Shaping a nanobody against a YlxQ family RNA-binding protein

A phenylalanine on a helix near the target's C-terminus was the most distinctive residue of this site, an aromatic ring among leucines, lysines and arginines. The target was a YlxQ family RNA-binding protein from Bacillales, possibly just one domain of it, and the binder was a nanobody. All structures and outcomes here were model predictions, and none was tested experimentally.

Target sequence: MKVGREKWISLLGLAARARELVSGEELVINDIRRKNVYLVLISADASAATAKKIQDKCQHYDIPYKVGADRFVLGSAIGKAERVVIGVKSKGFAGKISDLMDQ

Starting nanobody: QVQLQESGGGLVQPGGSLRLSCAASGSISSADLMGWYRQAPGKQREPVAISFSGDDTVYAEPVKGRFTISRDNAQNKVYLQMNSLKPEDTAVYYCWLFDLDADTLSWGQGTQVTVSS

This is the structural model for those sequences.
Amino acid sequence: MKVGREKWISLLGLAARARELVSGEELVINDIRRKNVYLVLISADASAATAKKIQDKCQHYDIPYKVGADRFVLGSAIGKAERVVIGVKSKGFAGKISDLMDQ
Amino acid sequence: QVQLQESGGGLVQPGGSLRLSCAASGSISSADLMGWYRQAPGKQREPVAISFSGDDTVYAEPVKGRFTISRDNAQNKVYLQMNSLKPEDTAVYYCWLFDLDADTLSWGQGTQVTVSS
């Protein structure tokens, strides 16, 4: 187990500051349909209905997704109170975040 | 710690070009991401361009096609070639480095770019 803050959460915060994220269910779905995101993050505490809805959209449009953290951790990382769904609009950020989550 | 020094700013006419440089020194564990932000008078800092340690880059929409970011990984330097400059590009341009291994974000002191006839 690593000591300290998880690195993918730090990188998510940097992506937010770079304006390379979209968040919220409806906005993320719109960007999934437009293929304007390279990775979708879903909080581990998302409802079964929300998770299925987002995962089905990701699968339909061939967008990878990862499940991790909870809505308060995701929200705090990007300067919001809470967030269940986040889209990553940058290939570079998406790749590094995905790699760090797989560790 | 990490020191970042920008250079290459100045006064240019609309349509002109400038090349900014940024050198990073000090205690650097990794230079996974380097990039540029800018701040115009009375505005918040905004992203301009990011260079990842690989080939990936990110550009803010207003500068796409006009600005090119590049880096020298061996010397931890990053460059910003700014072409077709417009008055709205007038700002202080800040270099930054995110050291993923150290989990630190460092900023330079900035270099002024003024685009005016």

Numbering runs sequentially along each chain, without an antibody scheme. That phenylalanine, Phe93, initially lay against the binder's Leu33 in CDR1 and Ile50 and Phe52 in CDR2. From CDR3, Trp96 and Phe98 covered the target's Leu14, while Asp101 and Asp103 made polar contacts with its Lys7 and Ser10. Framework residues Tyr37 and Pro47 met the target around Ala18. This nanobody served as the initial working design, and each variant was compared with the working design of its time.

The first variant had phenylalanine in place of Leu33, isoleucine in place of Val58 and tyrosine in place of Phe98. It was predicted to impair binding. Phe33 reached the target's Leu14 but left Phe93, which Ile58 now touched. Tyr98 kept Leu14 while losing Ser10 and Leu11, and the binder's Asp56 came away from Gly92. The larger side chains may have fitted the hydrophobic patch less well.

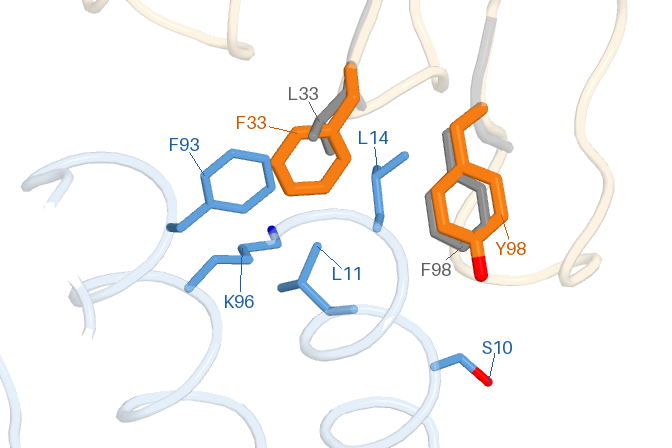
Phe33 and Tyr98 near the target's Leu11, Leu14 and Phe93, with old side chains gray, new ones orange and target residues blue. In every panel, a dashed line is a polar contact in that particular model; only those that persist from model to model count as bonds in the text.

With lysine in place of Asp56 and leucine in place of Phe98, the nanobody was far less likely to bind, by the model. No reliable pose emerged. Asp56 had rested on the target's Gly92, and Phe98 on Ser10, Leu11 and Leu14. Leucine offers less surface than a ring, and lysine adds positive charge near a basic helix, so either could have been responsible.

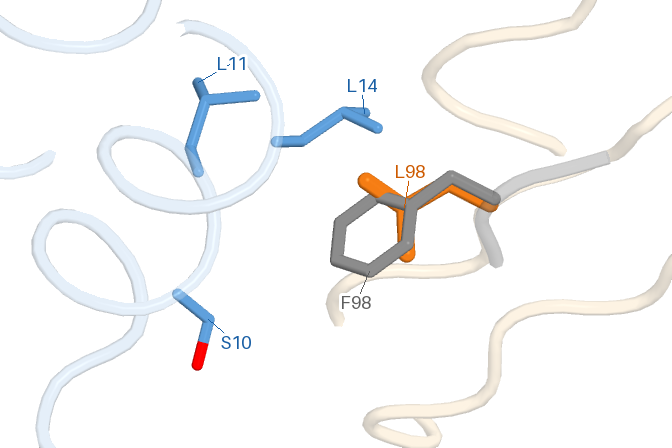
Leucine in place of Phe98, with the target's Ser10, Leu11 and Leu14.

Three CDR3 substitutions came next: tyrosine in place of Phe98, asparagine in place of Leu100 and valine in place of Leu105. They were expected to hurt badly, and the complex could not be placed with confidence. Both leucines had only grazed the target. Tyrosine at 98 had now appeared in two weaker variants, hinting that a hydroxyl was unwelcome beside the target's leucines.

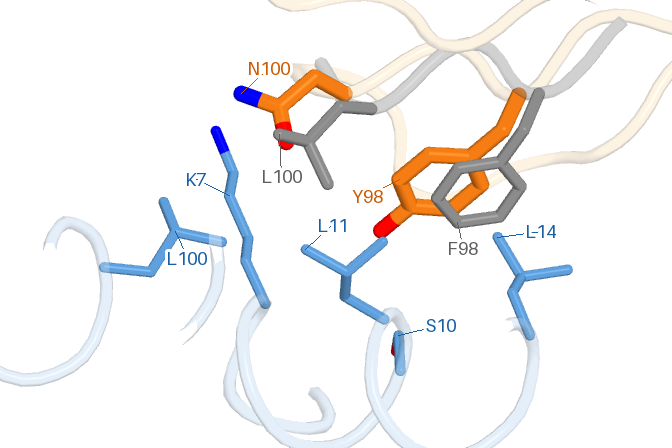
Tyr98 and Asn100 with the target's Lys7, Ser10, Leu11, Leu14 and Leu100.

Putting tyrosine in place of Asp32, serine in place of Val58 and threonine in place of Asp101 made the modelled interface deteriorate sharply. The binding position became uncertain. Val58 had packed against the target's Glu20, and Asp101 had formed a salt bridge with Lys7. Serine offers less packing and threonine has no charge, but their effects could not be separated from the bulkier residue at 32.

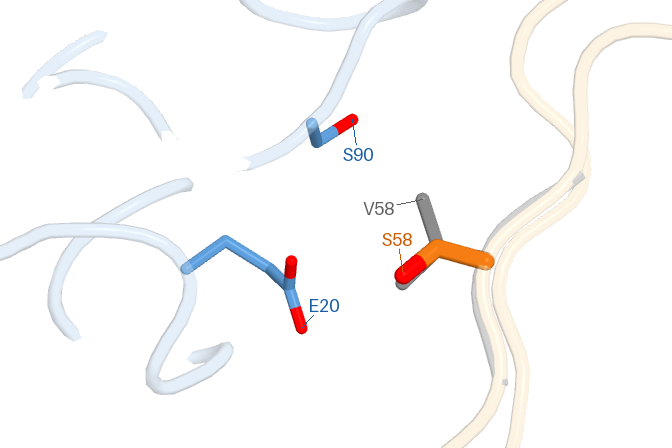
Serine in place of Val58, overlaid on the earlier pose beside the target's Glu20 and Ser90.

Alanine in place of Ile50, together with proline in place of Leu100, was predicted to diminish binding greatly. The model found no convincing arrangement. Alanine would withdraw much of the surface that Ile50 had set against the target's Phe93, while proline restricts the backbone and might have reshaped CDR3.

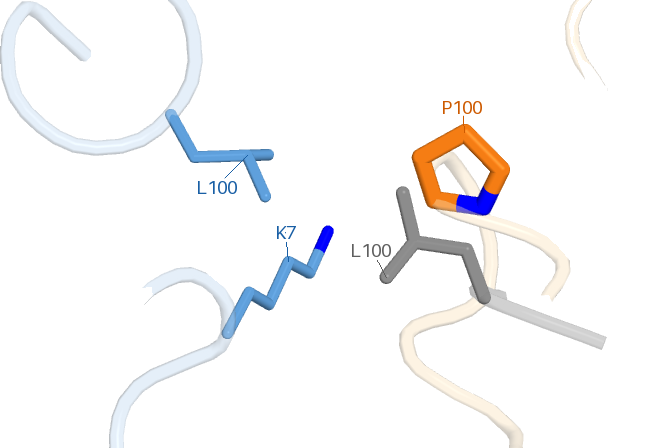
Proline in place of the binder's Leu100, near the target's Lys7 and Leu100.

Another variant carried serine in place of Asp32, valine in place of Leu33 and valine in place of Asp101. It was much less likely to bind, by the model, and had no dependable pose. Leu33 had spanned the target's Leu11, Phe93 and Lys96, which the shorter valine may not have reached. Two negative charges also disappeared from a surface facing lysines.

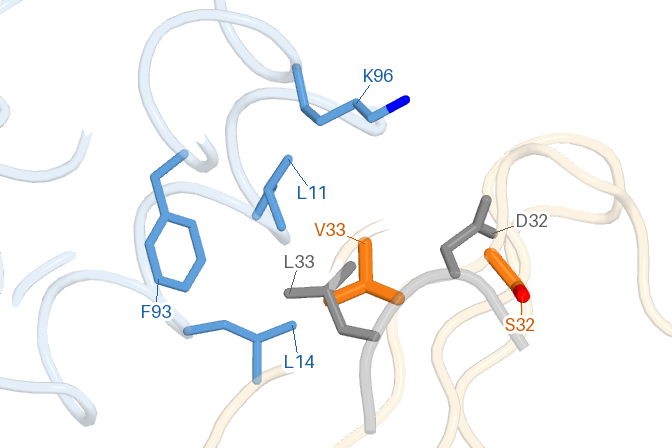
Val33 and Ser32 with the target's Leu11, Leu14, Phe93 and Lys96.

Histidine in place of Val58 and tyrosine in place of Asp103 were together expected to hurt severely. Their contacts could not be assigned reliably. Asp103 had hydrogen-bonded to the target's Ser10, and a long aromatic side chain would struggle to reproduce that geometry. Histidine also brought a ring to where a compact valine had met Glu20.

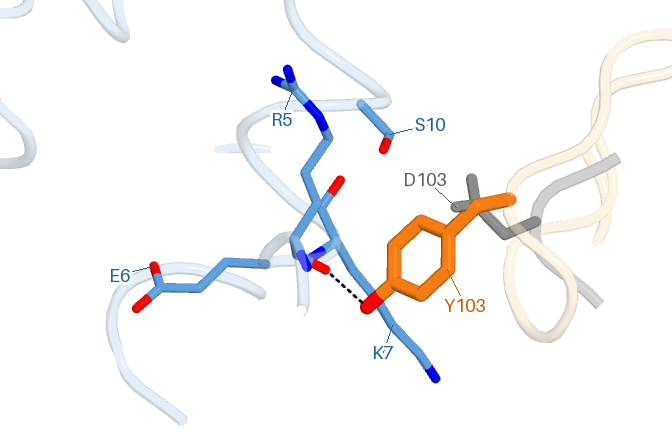
Tyrosine in place of Asp103, by the target's Arg5, Glu6, Lys7 and Ser10.

The following combination, phenylalanine in place of Asp32, tyrosine in place of Phe52 and valine in place of Asp103, was predicted to impair binding heavily. It yielded no trustworthy complex. Valine has no side-chain group to bond with the target's Ser10, and tyrosine added a hydroxyl to a ring that had nestled against Gly92, Phe93 and Lys96, possibly crowding it.

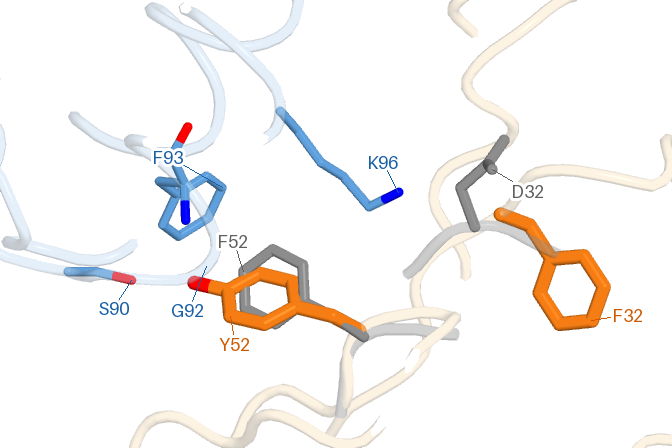
Tyr52 and Phe32 overlaid on the earlier pose, with the target's Ser90, Gly92, Phe93 and Lys96.

With glutamate in place of Leu33 and serine in place of Phe52, the modelled interface deteriorated drastically. The nanobody no longer settled on a clear position. Both original side chains had covered the target's Phe93, so exchanging them for a charge and a small polar group probably stripped away much of the hydrophobic contact.

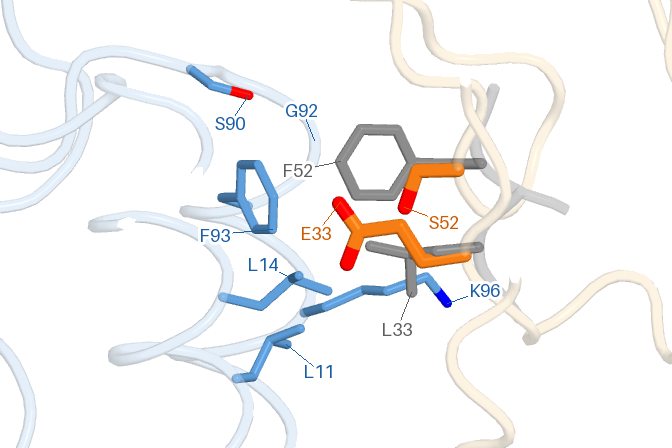
Glu33 and Ser52 overlaid on the earlier pose, near the target's Leu11, Leu14, Phe93 and Lys96.

Lysine in place of Ser53, paired with phenylalanine in place of Leu105, was expected to hurt. The pose was again uncertain. The original residues had only brushed the target's Lys96 and Arg17, respectively, so lost contacts explained little. Repulsion between the new lysine and Lys96 was one possibility.

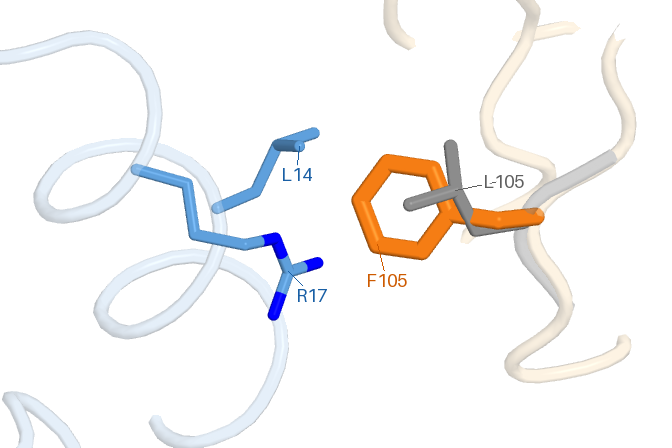
Phenylalanine in place of Leu105, beside the target's Leu14 and Arg17.

Then came asparagine in place of Val58, serine in place of Asp101 and glutamate in place of Leu105. These were predicted to boost binding greatly, and the variant became the working design. Asn58 kept the packing on the target's Glu20, touched Phe93 and hydrogen-bonded to Ser90. Glu105 formed a salt bridge with Arg17, which leucine had scarcely reached.

There were costs too. Ser101 gave up the salt bridge to Lys7, and the binder's Leu33 lost Phe93, Tyr37 its bond to the Arg17 backbone, and Pro47 its contact with Arg19. The new polar pairings plausibly outweighed these, although no substitution was tested alone. The Lys7 bridge was evidently dispensable in this setting.

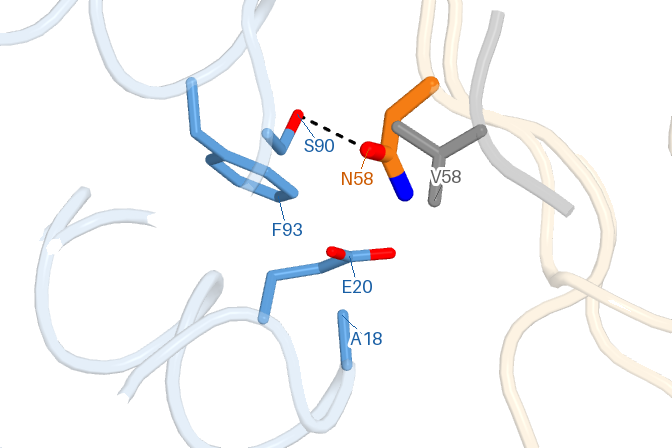
Asparagine in place of Val58, with the target's Ala18, Glu20, Ser90 and Phe93.

On that background, tyrosine in place of Asp103 and methionine in place of Glu105 left the nanobody far less likely to bind, by the model. No pose could be trusted. The acids had held Ser10 and Arg17 on the same target helix, and removing both may have loosened CDR3 from it.

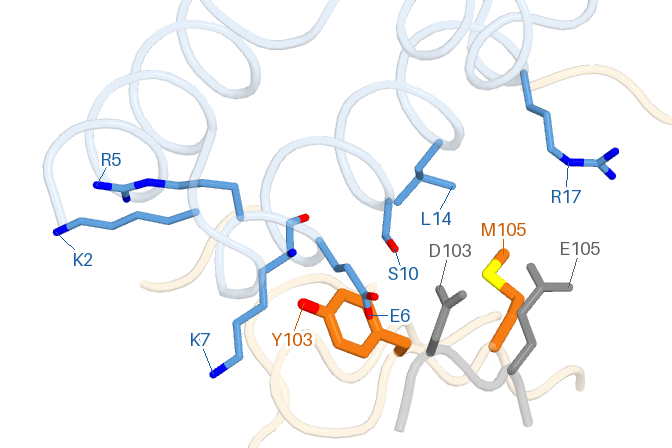
Tyr103 and Met105 near the target's Lys7, Ser10, Leu14 and Arg17.

A variant with histidine in place of Phe52, serine in place of Asn58 and alanine in place of Glu105 was predicted to diminish binding sharply. Its placement was unresolved. Histidine is a more polar partner for the target's Phe93, serine may be too short to bond with Ser90, and alanine cannot pair with Arg17.

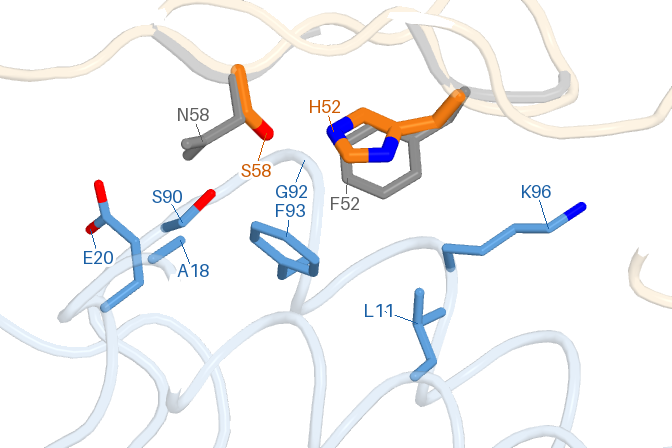
His52 and Ser58 overlaid on the earlier pose, with the target's Glu20, Ser90, Gly92, Phe93 and Lys96.

Proline in place of Trp96, aspartate in place of Leu100 and glutamine in place of Ala102 were expected to hurt a great deal. The model offered no firm pose. Of the three original residues, only Trp96 had packed properly on the target, at Leu14. Proline would remove that broad ring and could distort the base of CDR3.

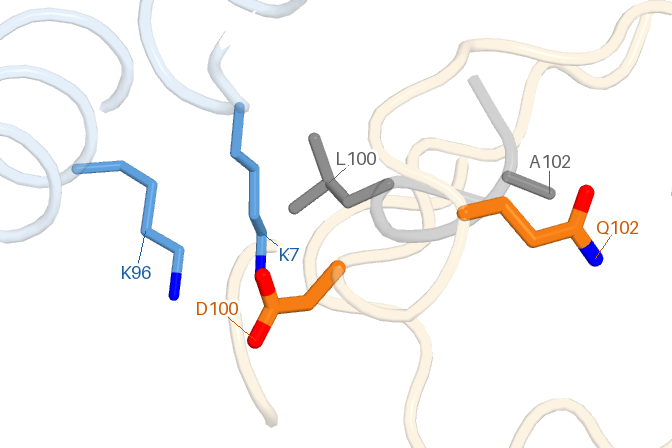
Asp100 and Gln102 with the target's Lys7 and Lys96.

When the binder took lysine in place of Asn58 and isoleucine in place of Leu100, the modelled interface deteriorated greatly. Lys58 made a salt bridge with the target's Glu20 but lost the Ser90 hydrogen bond and the Phe93 contact. Ile100 made only glancing contact, and the binder's Phe98 slipped off Ser10. The new charge pair apparently could not make up for the losses.

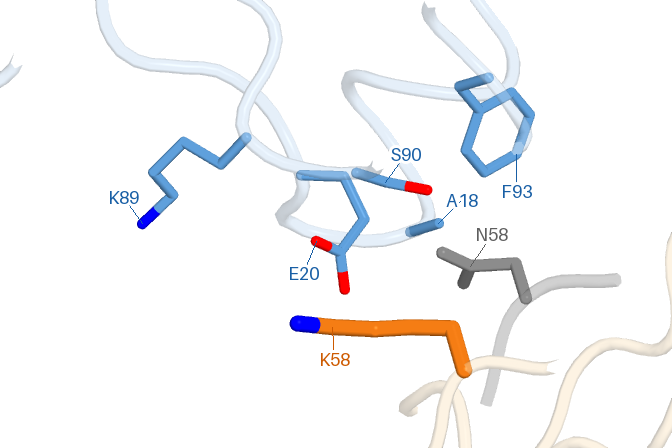
Lysine in place of Asn58, among the target's Ala18, Glu20, Lys89, Ser90 and Phe93.

Glycine in place of Ser30, tryptophan in place of Met34 and isoleucine in place of Leu100 were predicted to improve binding, and all three entered the working design. Ile100 now packed against the target's Lys7, Leu11, Lys96 and Leu100. The binder's Leu33 regained Phe93, Ser53 bonded to Lys96 through a backbone hydrogen bond, and Asp56 reached Lys91, though Asn58 left Phe93 and Phe98 left Ser10.

Neither Gly30 nor Trp34 touched the target steadily. Since the same isoleucine had hardly engaged in the preceding variant, the CDR1 changes may have helped seat the loops, or keeping Asn58 may have allowed the closer fit.

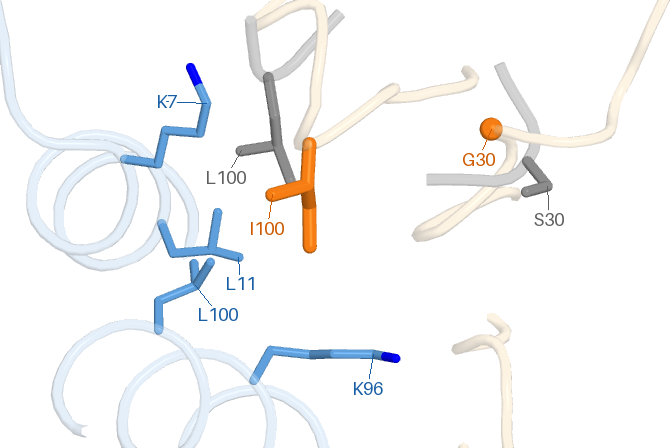
Ile100 and Gly30, shown with the target's Lys7, Leu11, Lys96 and Leu100.

Next, aspartate in place of Ser53 and lysine in place of Asn58 were predicted to impair binding severely. Asp53 exchanged hydrogen bonding to the target's Lys96 for a salt bridge, Lys58 paired with Glu20, and the binder's Asp56 gained a bond to the Gly92 backbone. However, Asn58's hydrogen bonds to Glu20 and Ser90 were gone. Exposed salt bridges compete with water, which may be why they compensated so poorly.

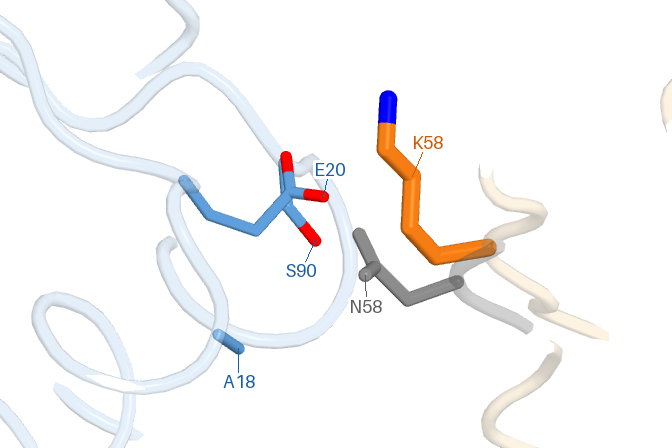
Lysine in place of Asn58, next to the target's Ala18, Glu20 and Ser90.

With glycine in place of Asp55 and leucine in place of Ala102, the nanobody was more likely to bind, by the model, and this became the working design. Neither position made steady target contact before or after, and Ser53 lost its backbone hydrogen bond to the target's Lys96. The contacts did not explain the gain; a change in loop shape was only a guess.

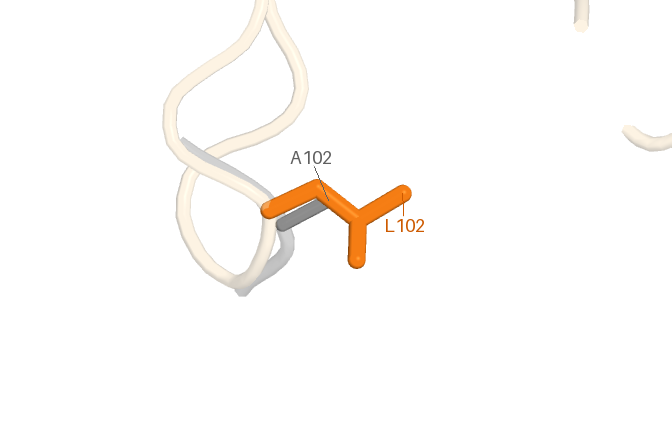
Leucine in place of Ala102, with no target residue close enough to draw.

Glutamate in place of Gly54, lysine in place of Asn58 and alanine in place of Ser101 were expected to hurt substantially. No clear pose remained. Gly54 and Ser101 had been marginal contacts, whereas Asn58 had bonded to the target's Glu20 and Ser90. Every variant with Lys58 had fared much worse, though always alongside other substitutions, and losing glycine might also have strained CDR2.

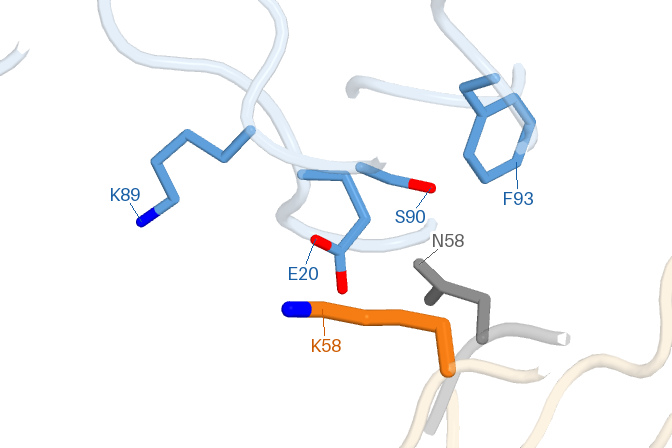
Lysine in place of Asn58, with the target's Glu20, Lys89, Ser90 and Phe93.

The best design overall was therefore the working design carrying Gly30, Trp34, Gly55, Asn58, Ile100, Ser101, Leu102 and Glu105. It was far more likely to bind than the start, by the model, and its interface was predicted with confidence.

Final nanobody: QVQLQESGGGLVQPGGSLRLSCAASGSISGADLWGWYRQAPGKQREPVAISFSGGDTNYAEPVKGRFTISRDNAQNKVYLQMNSLKPEDTAVYYCWLFDISLDTESWGQGTQVTVSS

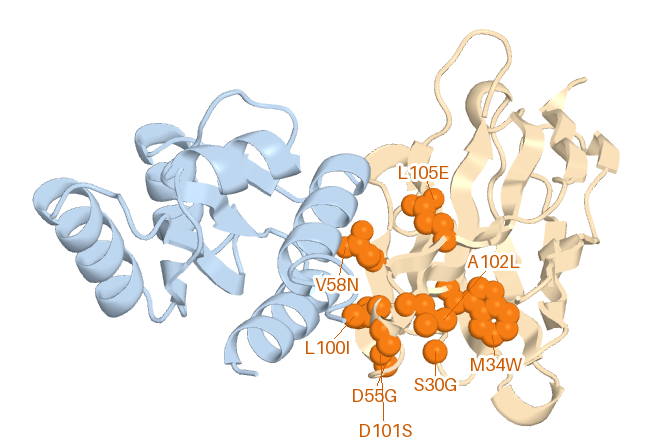
The whole final complex, with the target pale blue, the binder pale orange and side chains that differ from the start as orange spheres.

For this target, the predictions favored a hydrophobic center: the binder's Leu33, Ile50 and Phe52 around the target's Phe93, Trp96 and Phe98 over Leu14, and Ile100 reaching Leu11 and the neighboring lysines. At the rim they favored well-placed polar groups, with a neutral amide at 58 for the target's Glu20 and Ser90, serine at 53 for Lys96, and acids at 103 and 105 for Ser10 and Arg17. Framework Tyr37 and Pro47 supported the Arg17 edge, and Asp56 rested on Lys91 and Gly92.

The predictions disfavored variants that shrank the central side chains or made them more polar, put proline in CDR3, removed the acid at 103 or 105, or placed lysine in CDR2, even when it formed a salt bridge. Because the substitutions always came in groups, these preferences were inferred from combinations and remained less certain for any single residue.